# Side-chain replacements in a nanobody designed against YjqA

The target is YjqA, an uncharacterized protein from Bacillus subtilis: MGFIDGLLGNASTLSTAAVQEELAHILLEGEKVEAAFKLVRDLIVFTDKRLILVDKQGITGKKTEFQSIPYKSISRFSVETAGRFDLDSELKIWISGAELPAVSKQFKKDESIYDIQKVLAAVCM

The starting binder is a nanobody (VHH): EVQLLESGGGEVQPGGSLRLSCAASGFTFSYWDLHWYRQAPGKQREWVSTIDFLGGTSYAESVKGRFTISRDNAKNTLYLQMSSLRAEDTAVYYCAREIIIEGGRFVWGQGTLVTVKP

Backbone model:
């Protein structure tokens, strides 16, 4: 049982084993996907080594970016909860030396933003 | 190579039943959510049912209570039990697996035709 998996149980919105198979060409030998969360257009993947953001780019969405963020480079993160008139929550992640967030993602109220925040807290300590 | 192969289609009368099968290969079947879609003549392909990798199921409103999706991980096979068939269920039925890193894109089978005749 991986560290993240043990912390949250099976809190991923995706099968981590399936994500492991599809990301085999990105992952290092022995690198394990511990949690994965599907957003509308994006995929957020936590491994035992790094955060991987899978982001569709461009107006057509035909390009895919795989952004790796070592956990040690994450300097802070924030969760803004949905207000009474606001249905979305927002996650922001900063890396060392950056003024603007490297990650800014909106979530609907019933998405896994709190599980993601717990994983971030666990991997950044 | 990922392959999905549907079977079990045919002609039935209204109120009849059919069981569709989808044989899967080229991936670890038990890891994946699997779907049935259908396409009636002249219409867009529409979602029918999903079974997730943990066995949780969901259905389009038009088929709830009449169709049952299931999976047999030991046989790498997805099923759709269709009951109380209606003329509007006439379509080519497709087994599908999502491509996770390209959300909204799927690996598709060749399809199997279901015809509900008066």
């Amino acid at each position: 049982m991986g560290f993240i998996d043990g912390l949250l149980g099976n809190a991923s919105t995706l099968s981590t084993a399936a994500v492991q198979e599809e990301l085999a060409h990105i992952l290092l030998e022995g690198e394990k996907v511990e949690a994965a969360f599907k957003l509308v257009r994006d995929l957020i993947v936590f491994t035992d080594k790094r955060l991987i953001l899978v982001d569709k780019q461009g107006i057509t969405g035909k390009k895919t970016e795989f952004q790796s963020i070592p956990y040690k480079s994450i300097s802070r993160f924030s969760v803004e909860t949905a207000g009474r008139f606001d249905l979305d929550s927002e996650l922001k992640i900063w890396i060392s030396g950056a003024e603007l967030p490297a990650v800014s993602k909106q979530f609907k109220k019933d998405e896994s933003i709190y599980d993601i925040q717990k994983v971030l807290a666990a991997v950044c300590m | 190579e990922v392959q999905l192969l549907e079977s079990g289609g045919g002609e039935v009368q209204p109120g009849g039943s059919l069981r569709l099968s989808c044989a899967a290969s080229g991936f670890t079947f038990s890891y994946w959510d699997l779907h049935w879609y259908r396409q009636a003549p002249g219409k867009q392909r529409e979602w029918v049912s999903t079974i997730d990798f943990l066995g949780g199921t969901s259905y389009a409103e038009s088929v709830k209570g009449r169709f049952t999706i299931s999976r047999d991980n030991a046989k790498n096979t997805l099923y759709l039990q269709m009951s109380s068939l209606r003329a509007e269920d006439t379509a080519v039925y497709y087994c599908a697996r999502e491509i996770i890193i390209e959300g909204g894109r799927f690996v598709w089978g060749q399809g199997t035709l279901v015809t509900v005749k008066p």

The site on the target combines a helix bearing Ala17, Ala18, Val19, Glu21, Glu22 and Leu23 with strands bearing Lys38, Leu43, Lys56, Thr64 and Phe66. Target Leu14 and Ser15 lie in the loop before the helix. The surface thus offers nonpolar side chains, acidic groups on the helix and basic groups on the strands.

Of the nanobody's binding loops, CDR1 meets the helix, CDR2 meets the preceding loop, and CDR3 spans helix and strands. Numbering is sequential along each chain and follows no antibody scheme. All structures and binding outcomes here are computed, not measured.

## 1. Ile100 to Tyr

Binder Ile100, in CDR3, rests against target Ala18, Val19, Glu22 and Leu43, with a backbone hydrogen bond to Glu22. Under its replacement by Tyr, predicted affinity moves sharply upward, and this candidate becomes the running best.

Tyr100 keeps the hydrogen bond and most of the packing while reaching target Leu14, and binder Glu98 gains packing against target Lys38. The larger ring probably fills this nonpolar patch more completely.

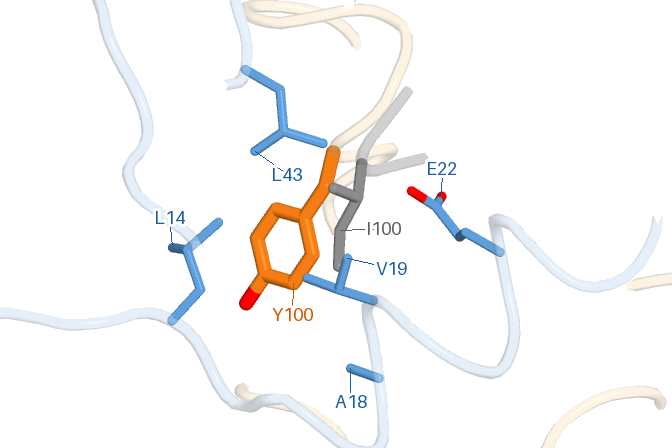
Ile100 to Tyr, with the old side chain in gray, the new one in orange, and target Leu14, Ala18, Val19, Glu22 and Leu43 in blue. In every panel, a dashed line is a polar contact in that particular model; the text follows the consensus of the predictions, so the two can differ.

## 2. Phe53 to Asn and Glu102 to Ala

Binder Phe53, in CDR2, lies against target Ser15, while binder Glu102, in CDR3, grazes target Lys56 and Thr64. The predicted call on replacing them with Asn and Ala is greatly reduced binding, and neither is kept.

The candidate has no reliably modelled position on the target. Losing the ring, the negative charge or both may be responsible.

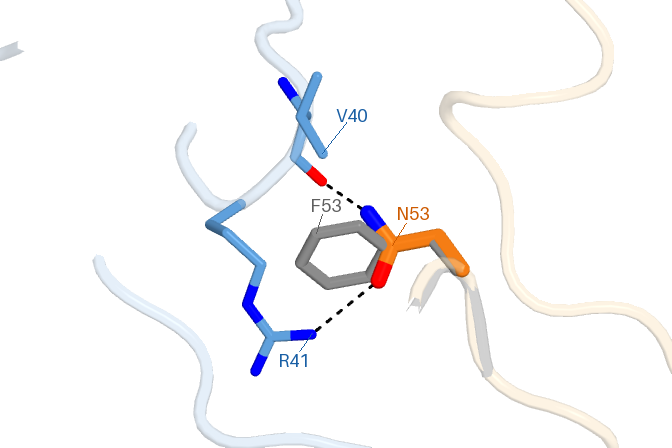
Phe53 to Asn, with the old binder overlaid on the new pose and target Val40 and Arg41 drawn.

## 3. Glu102 to Phe

Binder Glu102, on the fringe of target Lys56 and Thr64, now changes alone. In the Phe variant, predicted recognition of the target is far poorer than in the running best, so Glu stays.

No dependable pose emerges to explain this. A bulky nonpolar ring may be ill suited to these polar neighbours.

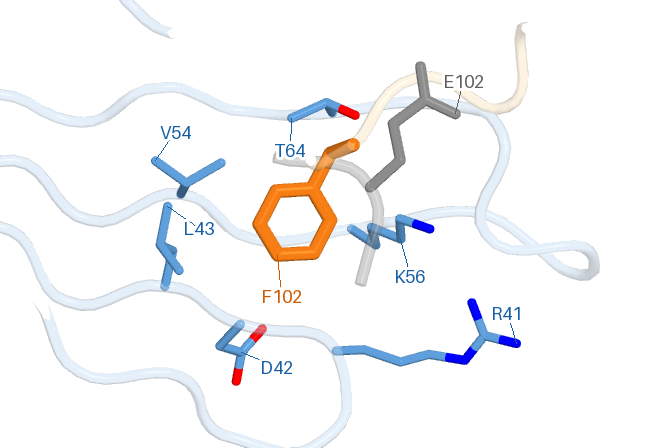
Glu102 to Phe, shown with target Arg41, Asp42, Leu43, Val54, Lys56 and Thr64.

## 4. Tyr31 to Asn and Ile101 to Val

Binder Tyr31, in CDR1, covers target Ala17 and Ala18 and makes a backbone hydrogen bond to Ser15. Binder Ile101, in CDR3, contacts target Glu22, Leu23 and Phe66, with a backbone hydrogen bond to Glu22. According to the prediction, the two replacements make the binder no better or worse at holding the target, and neither is kept.

Both smaller residues preserve these contacts, which may explain the tolerance. Binder Thr28 loses a hydrogen bond to target Glu21, and binder Tyr100 loses contact with target Val19, at no evident net cost.

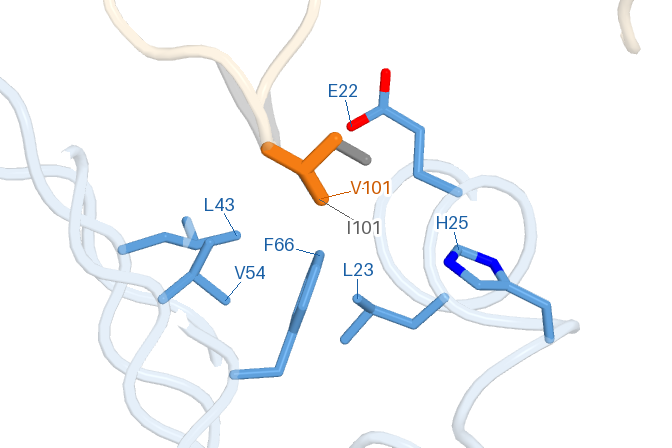
Ile101 to Val, shown with target Glu22, Leu23, His25, Leu43, Val54 and Phe66.

## 5. Tyr31 to Asn

This candidate changes only binder Tyr31, beside target Ser15, Ala17 and Ala18. Should Asn be adopted, the target is expected to be held about equally tightly. The running best stands.

Asn31 keeps the local contacts, and the same losses recur at binder Thr28 and Tyr100. The ring appears dispensable, perhaps because a backbone bond and contact with small alanines do not require it.

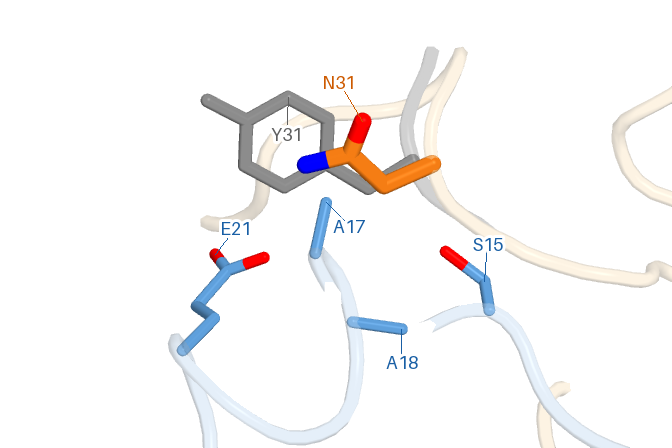
Tyr31 to Asn, shown with target Ser15, Ala17, Ala18 and Glu21.

## 6. Arg105 to Glu

Binder Arg105, in CDR3, has no persistent contact with the target. Under its replacement by Glu, predicted affinity moves slightly upward, and the change joins Tyr100 in the running best.

Glu105 only brushes target Lys56. A negative charge near that lysine is plausibly more favorable than a positive one, although so faint a contact is thin evidence.

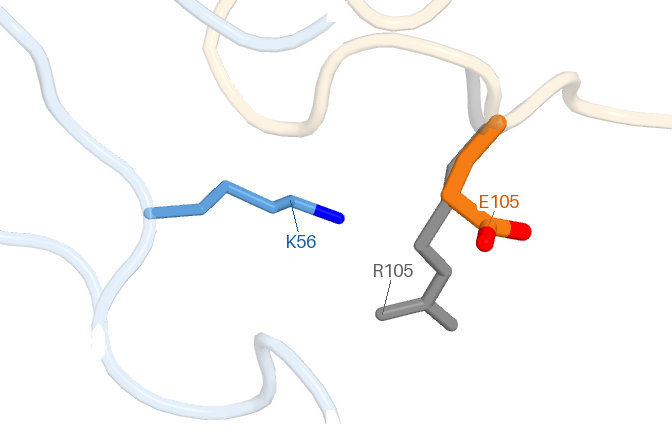
Arg105 to Glu, shown with target Lys56.

## 7. Trp32 to Tyr and Phe53 to Tyr

Binder Trp32, in CDR1, sits against target Ala18 and Glu22 and hydrogen-bonds to Glu21. Binder Phe53 touches target Ser15. The predicted call on Tyr at both positions is slightly enhanced binding, and both are carried forward.

Tyr32 retains the old contacts and adds a hydrogen bond to the backbone of target Ala18, while Tyr53 stays against target Ser15. Binder Tyr100 gains packing against target Glu22, and the salt bridge to target Lys56 passes from binder Glu102 to Glu105. The added hydrogen bond may help, but neither replacement can be credited alone.

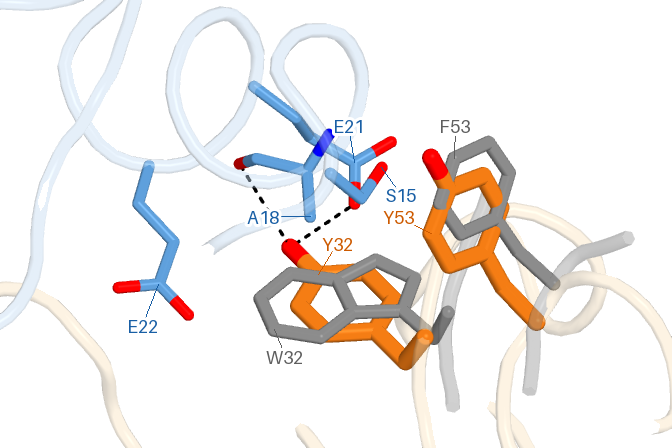
Trp32 to Tyr and Phe53 to Tyr, shown with target Ser15, Ala18, Glu21 and Glu22.

## 8. Thr28 to Arg

Binder Thr28, in CDR1, hydrogen-bonds to target Glu21 through both backbone and side chain. In the Arg variant, modelled recognition is poorer than in the running best, so Thr stays.

Arg28 scarcely reaches target Glu21 despite their opposite charges. Binder Tyr31 loses contact with that glutamate, binder Ile101 with target Phe66, and binder Gly103 with target Lys56. The short threonine probably supplies a bonding geometry that a long, flexible arginine cannot.

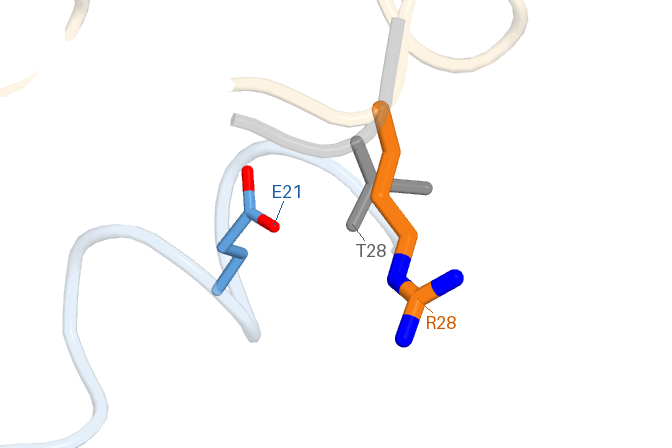
Thr28 to Arg, shown with target Glu21.

## 9. Tyr31 to Phe and Glu105 to Asp

Binder Tyr31 now contacts target Ser15, Ala17, Ala18 and Glu21, and binder Glu105 forms a salt bridge with target Lys56. According to the prediction, these replacements make the binder slightly worse at holding the target, and neither is kept.

Both new residues retain their partners, so local contacts do not explain the decline. Elsewhere, binder Glu102 gains a backbone hydrogen bond to target Lys56, while binder Ile101 parts from target Phe66, a possible source of the small cost.

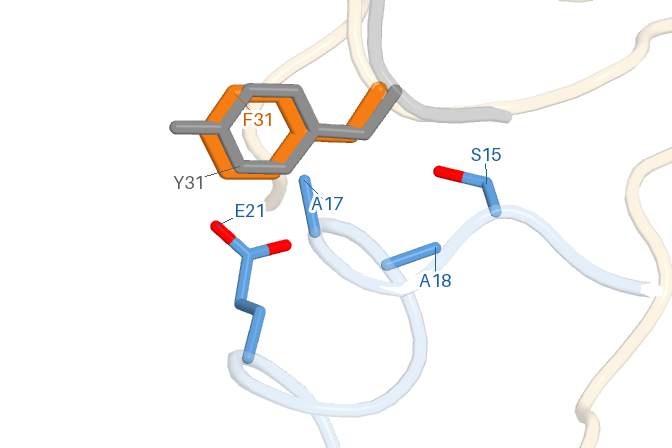
Tyr31 to Phe, shown with target Ser15, Ala17, Ala18 and Glu21.

## 10. Glu102 to Gln

Binder Glu102 lightly touches target Lys56 and Thr64. Should the similarly sized but uncharged Gln be adopted, the target is predicted to be held about equally tightly. The running best stands.

Gln102 grazes only target Thr64. Binder Glu98 loses its packing against target Lys38, and binder Gly103 its hydrogen bond to target Lys56. Set beside the Ala and Phe candidates, this suggests that polarity and shape matter more than charge, though those arise from an earlier design and Ala is not tested alone.

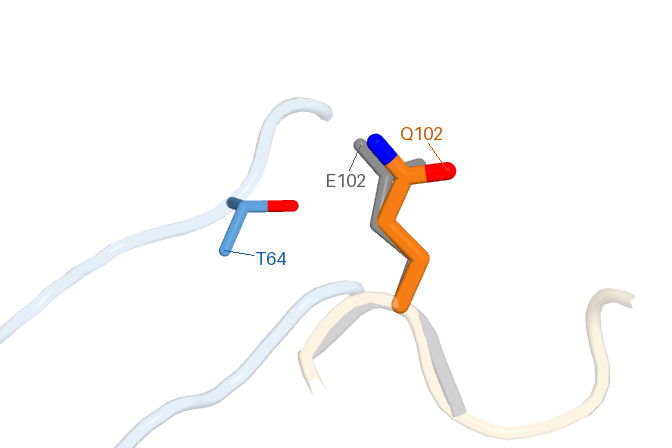
Glu102 to Gln, shown with target Thr64.

## 11. Glu105 to Arg

Binder Glu105, paired with target Lys56, reverts to the starting Arg. Under this replacement, predicted affinity does not appreciably move, and Glu stays.

Arg105 finds no lasting partner, and binder Gly103 loses its bond to target Lys56. The contacts do not explain why these losses are tolerated. The earlier advantage of Glu appears small and dependent on the surrounding sequence.

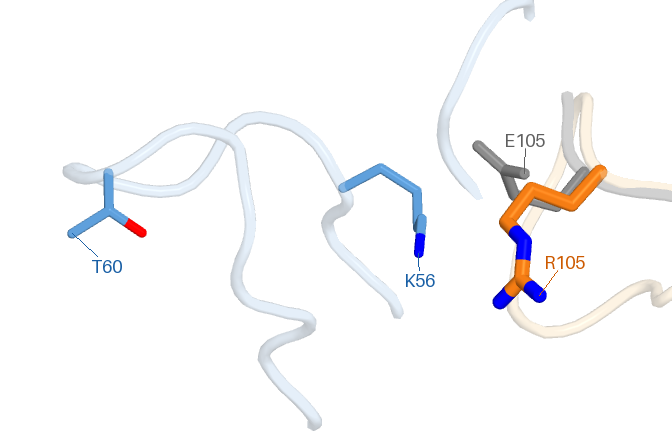
Glu105 to Arg, shown with target Lys56 and Thr60.

## 12. Gly103 to Gln

Binder Gly103, in CDR3, makes a backbone hydrogen bond to target Lys56. The predicted call on Gln is essentially no effect on binding, and it is not kept.

Gln103 preserves that bond, lies against target Lys38, Arg41 and Asp42, and hydrogen-bonds to the backbone of target Leu39 and Asp42. Binder Glu98 loses its packing against target Lys38. The cost of immobilizing a flexible polar side chain and stripping away its water may cancel the added contacts.

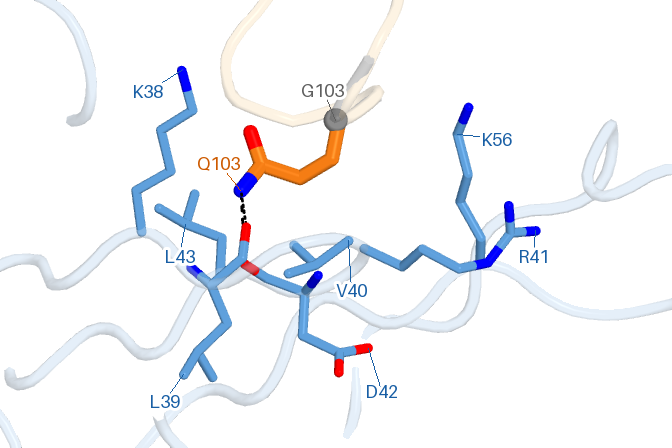
Gly103 to Gln, shown with target Lys38 through Leu43 and Lys56.

## 13. Tyr53 to His and Glu105 to Trp

Binder Tyr53 rests on target Ser15, and binder Glu105 pairs with target Lys56. In the variant carrying His and Trp, computed recognition is poorer than in the running best, and neither is kept.

His53 still meets target Ser15, but Trp105 only skims target Lys56, whose salt bridge returns to binder Glu102. Binder Ile101 loses target Phe66, and binder Gly103 loses its bond to target Lys56. A disturbed CDR3 is a plausible cause, although either replacement could contribute.

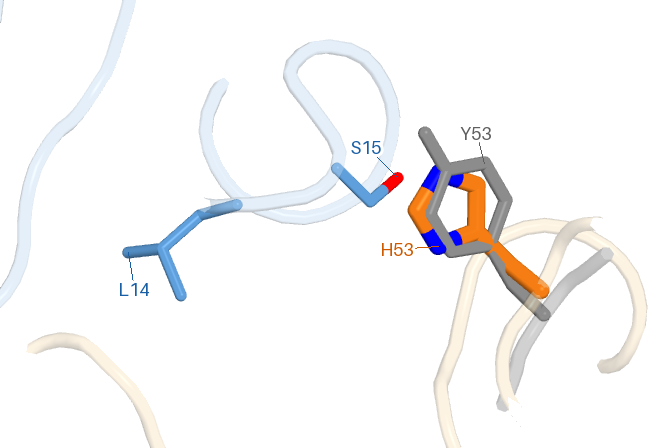
Tyr53 to His, shown with target Leu14 and Ser15.

## 14. Tyr31 to Trp and Ile101 to Tyr

Binder Tyr31 lies along target Ser15, Ala17, Ala18 and Glu21, and binder Ile101 against target Glu22, Leu23 and Phe66. According to the prediction, enlarging both makes the binder far worse at holding the target. The running best stands.

The modelled pose is too uncertain to yield contacts. Both positions tolerate smaller residues, so crowding at one or both is a reasonable inference.

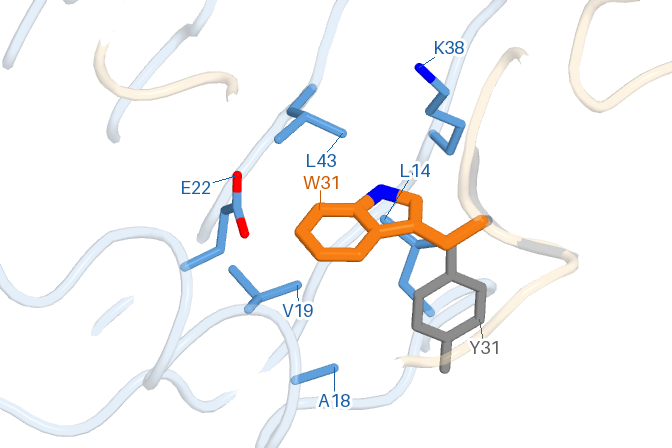
Tyr31 to Trp, with the old binder overlaid on the new pose and target Leu14, Ala18, Val19, Glu22, Lys38 and Leu43 drawn.

## 15. Tyr100 to Ile and Ile101 to Val

Binder Tyr100 contacts target Leu14, Ala18 and Glu22, while binder Ile101 contacts target Glu22, Leu23 and Phe66. Should both replacements be adopted, the target is expected to be held more weakly, so neither is kept.

The backbone bonds to target Glu22 survive. However, Ile100 trades target Leu14 for Leu43, Val101 packs only against target Leu23, and binder Glu98 loses packing against target Lys38. Given the first candidate and the earlier tolerance of Val101, losing the ring is the likelier cause, though this pair does not isolate it.

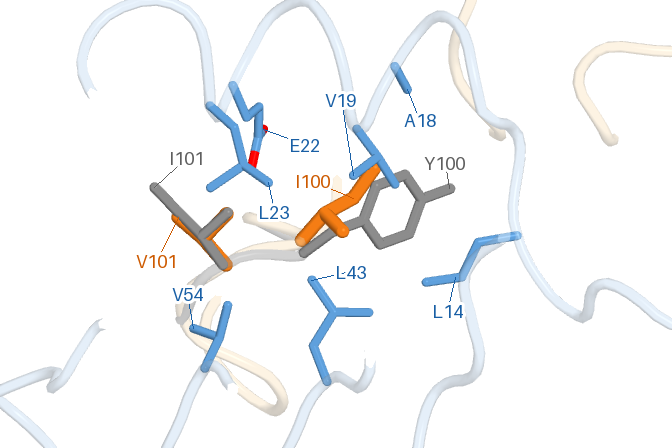
Tyr100 to Ile and Ile101 to Val, shown with target Leu14, Ala18, Val19, Glu22, Leu23, Leu43 and Val54.

## 16. Tyr53 to Asn

Binder Tyr53 lies against target Ser15. Under its replacement by Asn, predicted affinity moves downward, and Tyr stays.

Asn53 still touches target Ser15, so local contacts leave the result unexplained. In CDR3, Ile101 loses target Phe66, Gly103 loses its bond to target Lys56, and Glu105 switches from target Lys56 to Lys62. A large ring in CDR2 may help to seat the whole binder.

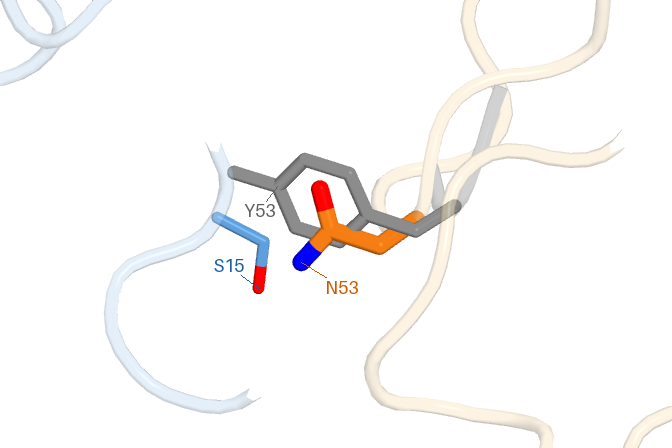
Tyr53 to Asn, shown with target Ser15.

## The best design and what the target favors

Candidate 7 is the overall best: EVQLLESGGGEVQPGGSLRLSCAASGFTFSYYDLHWYRQAPGKQREWVSTIDYLGGTSYAESVKGRFTISRDNAKNTLYLQMSSLRAEDTAVYYCAREIYIEGGEFVWGQGTLVTVKP

It carries Trp32 to Tyr, Phe53 to Tyr, Ile100 to Tyr and Arg105 to Glu. Its predicted binding is far better than that of the starting design, and its interface is modelled with moderate confidence.

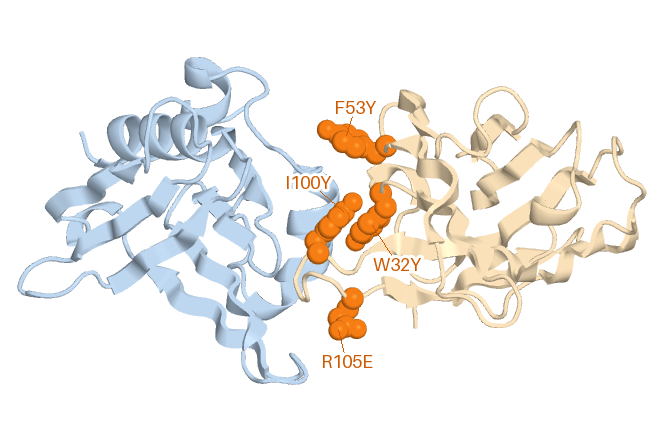
The final complex, with the target in pale blue, the binder in pale orange and the side chains that differ from the start as orange spheres.

Above all, the predictions favor tyrosine at binder position 100, reaching target Leu14 and Ala18. Beside it they favor a branched aliphatic residue at 101 against target Leu23 and Phe66, and loss of the Phe66 contact repeatedly accompanies weaker predicted binding. Both positions bond to target Glu22 through the backbone. Salt bridges from binder Arg97 to target Glu22 and from binder Glu98 to target Lys38 also support the modelled interface, though neither residue is varied.

In the binder's other loops, the predictions favor the short, hydrogen-bonding Thr28 opposite target Glu21 and a Phe or Tyr ring at 53, with a slight gain from tyrosines at 32 and 53 together. Binder position 31 tolerates the smaller Asn, 102 suits Glu or Gln, and Glu at 105 offers at most a small advantage. The extra contacts of Gln at 103 bring no predicted gain.

The predictions disfavor Arg at 28, Asn at 53 and especially Phe at 102. They also disfavor His53 combined with Trp105 and, more strongly, the joint enlargement of binder positions 31 and 101.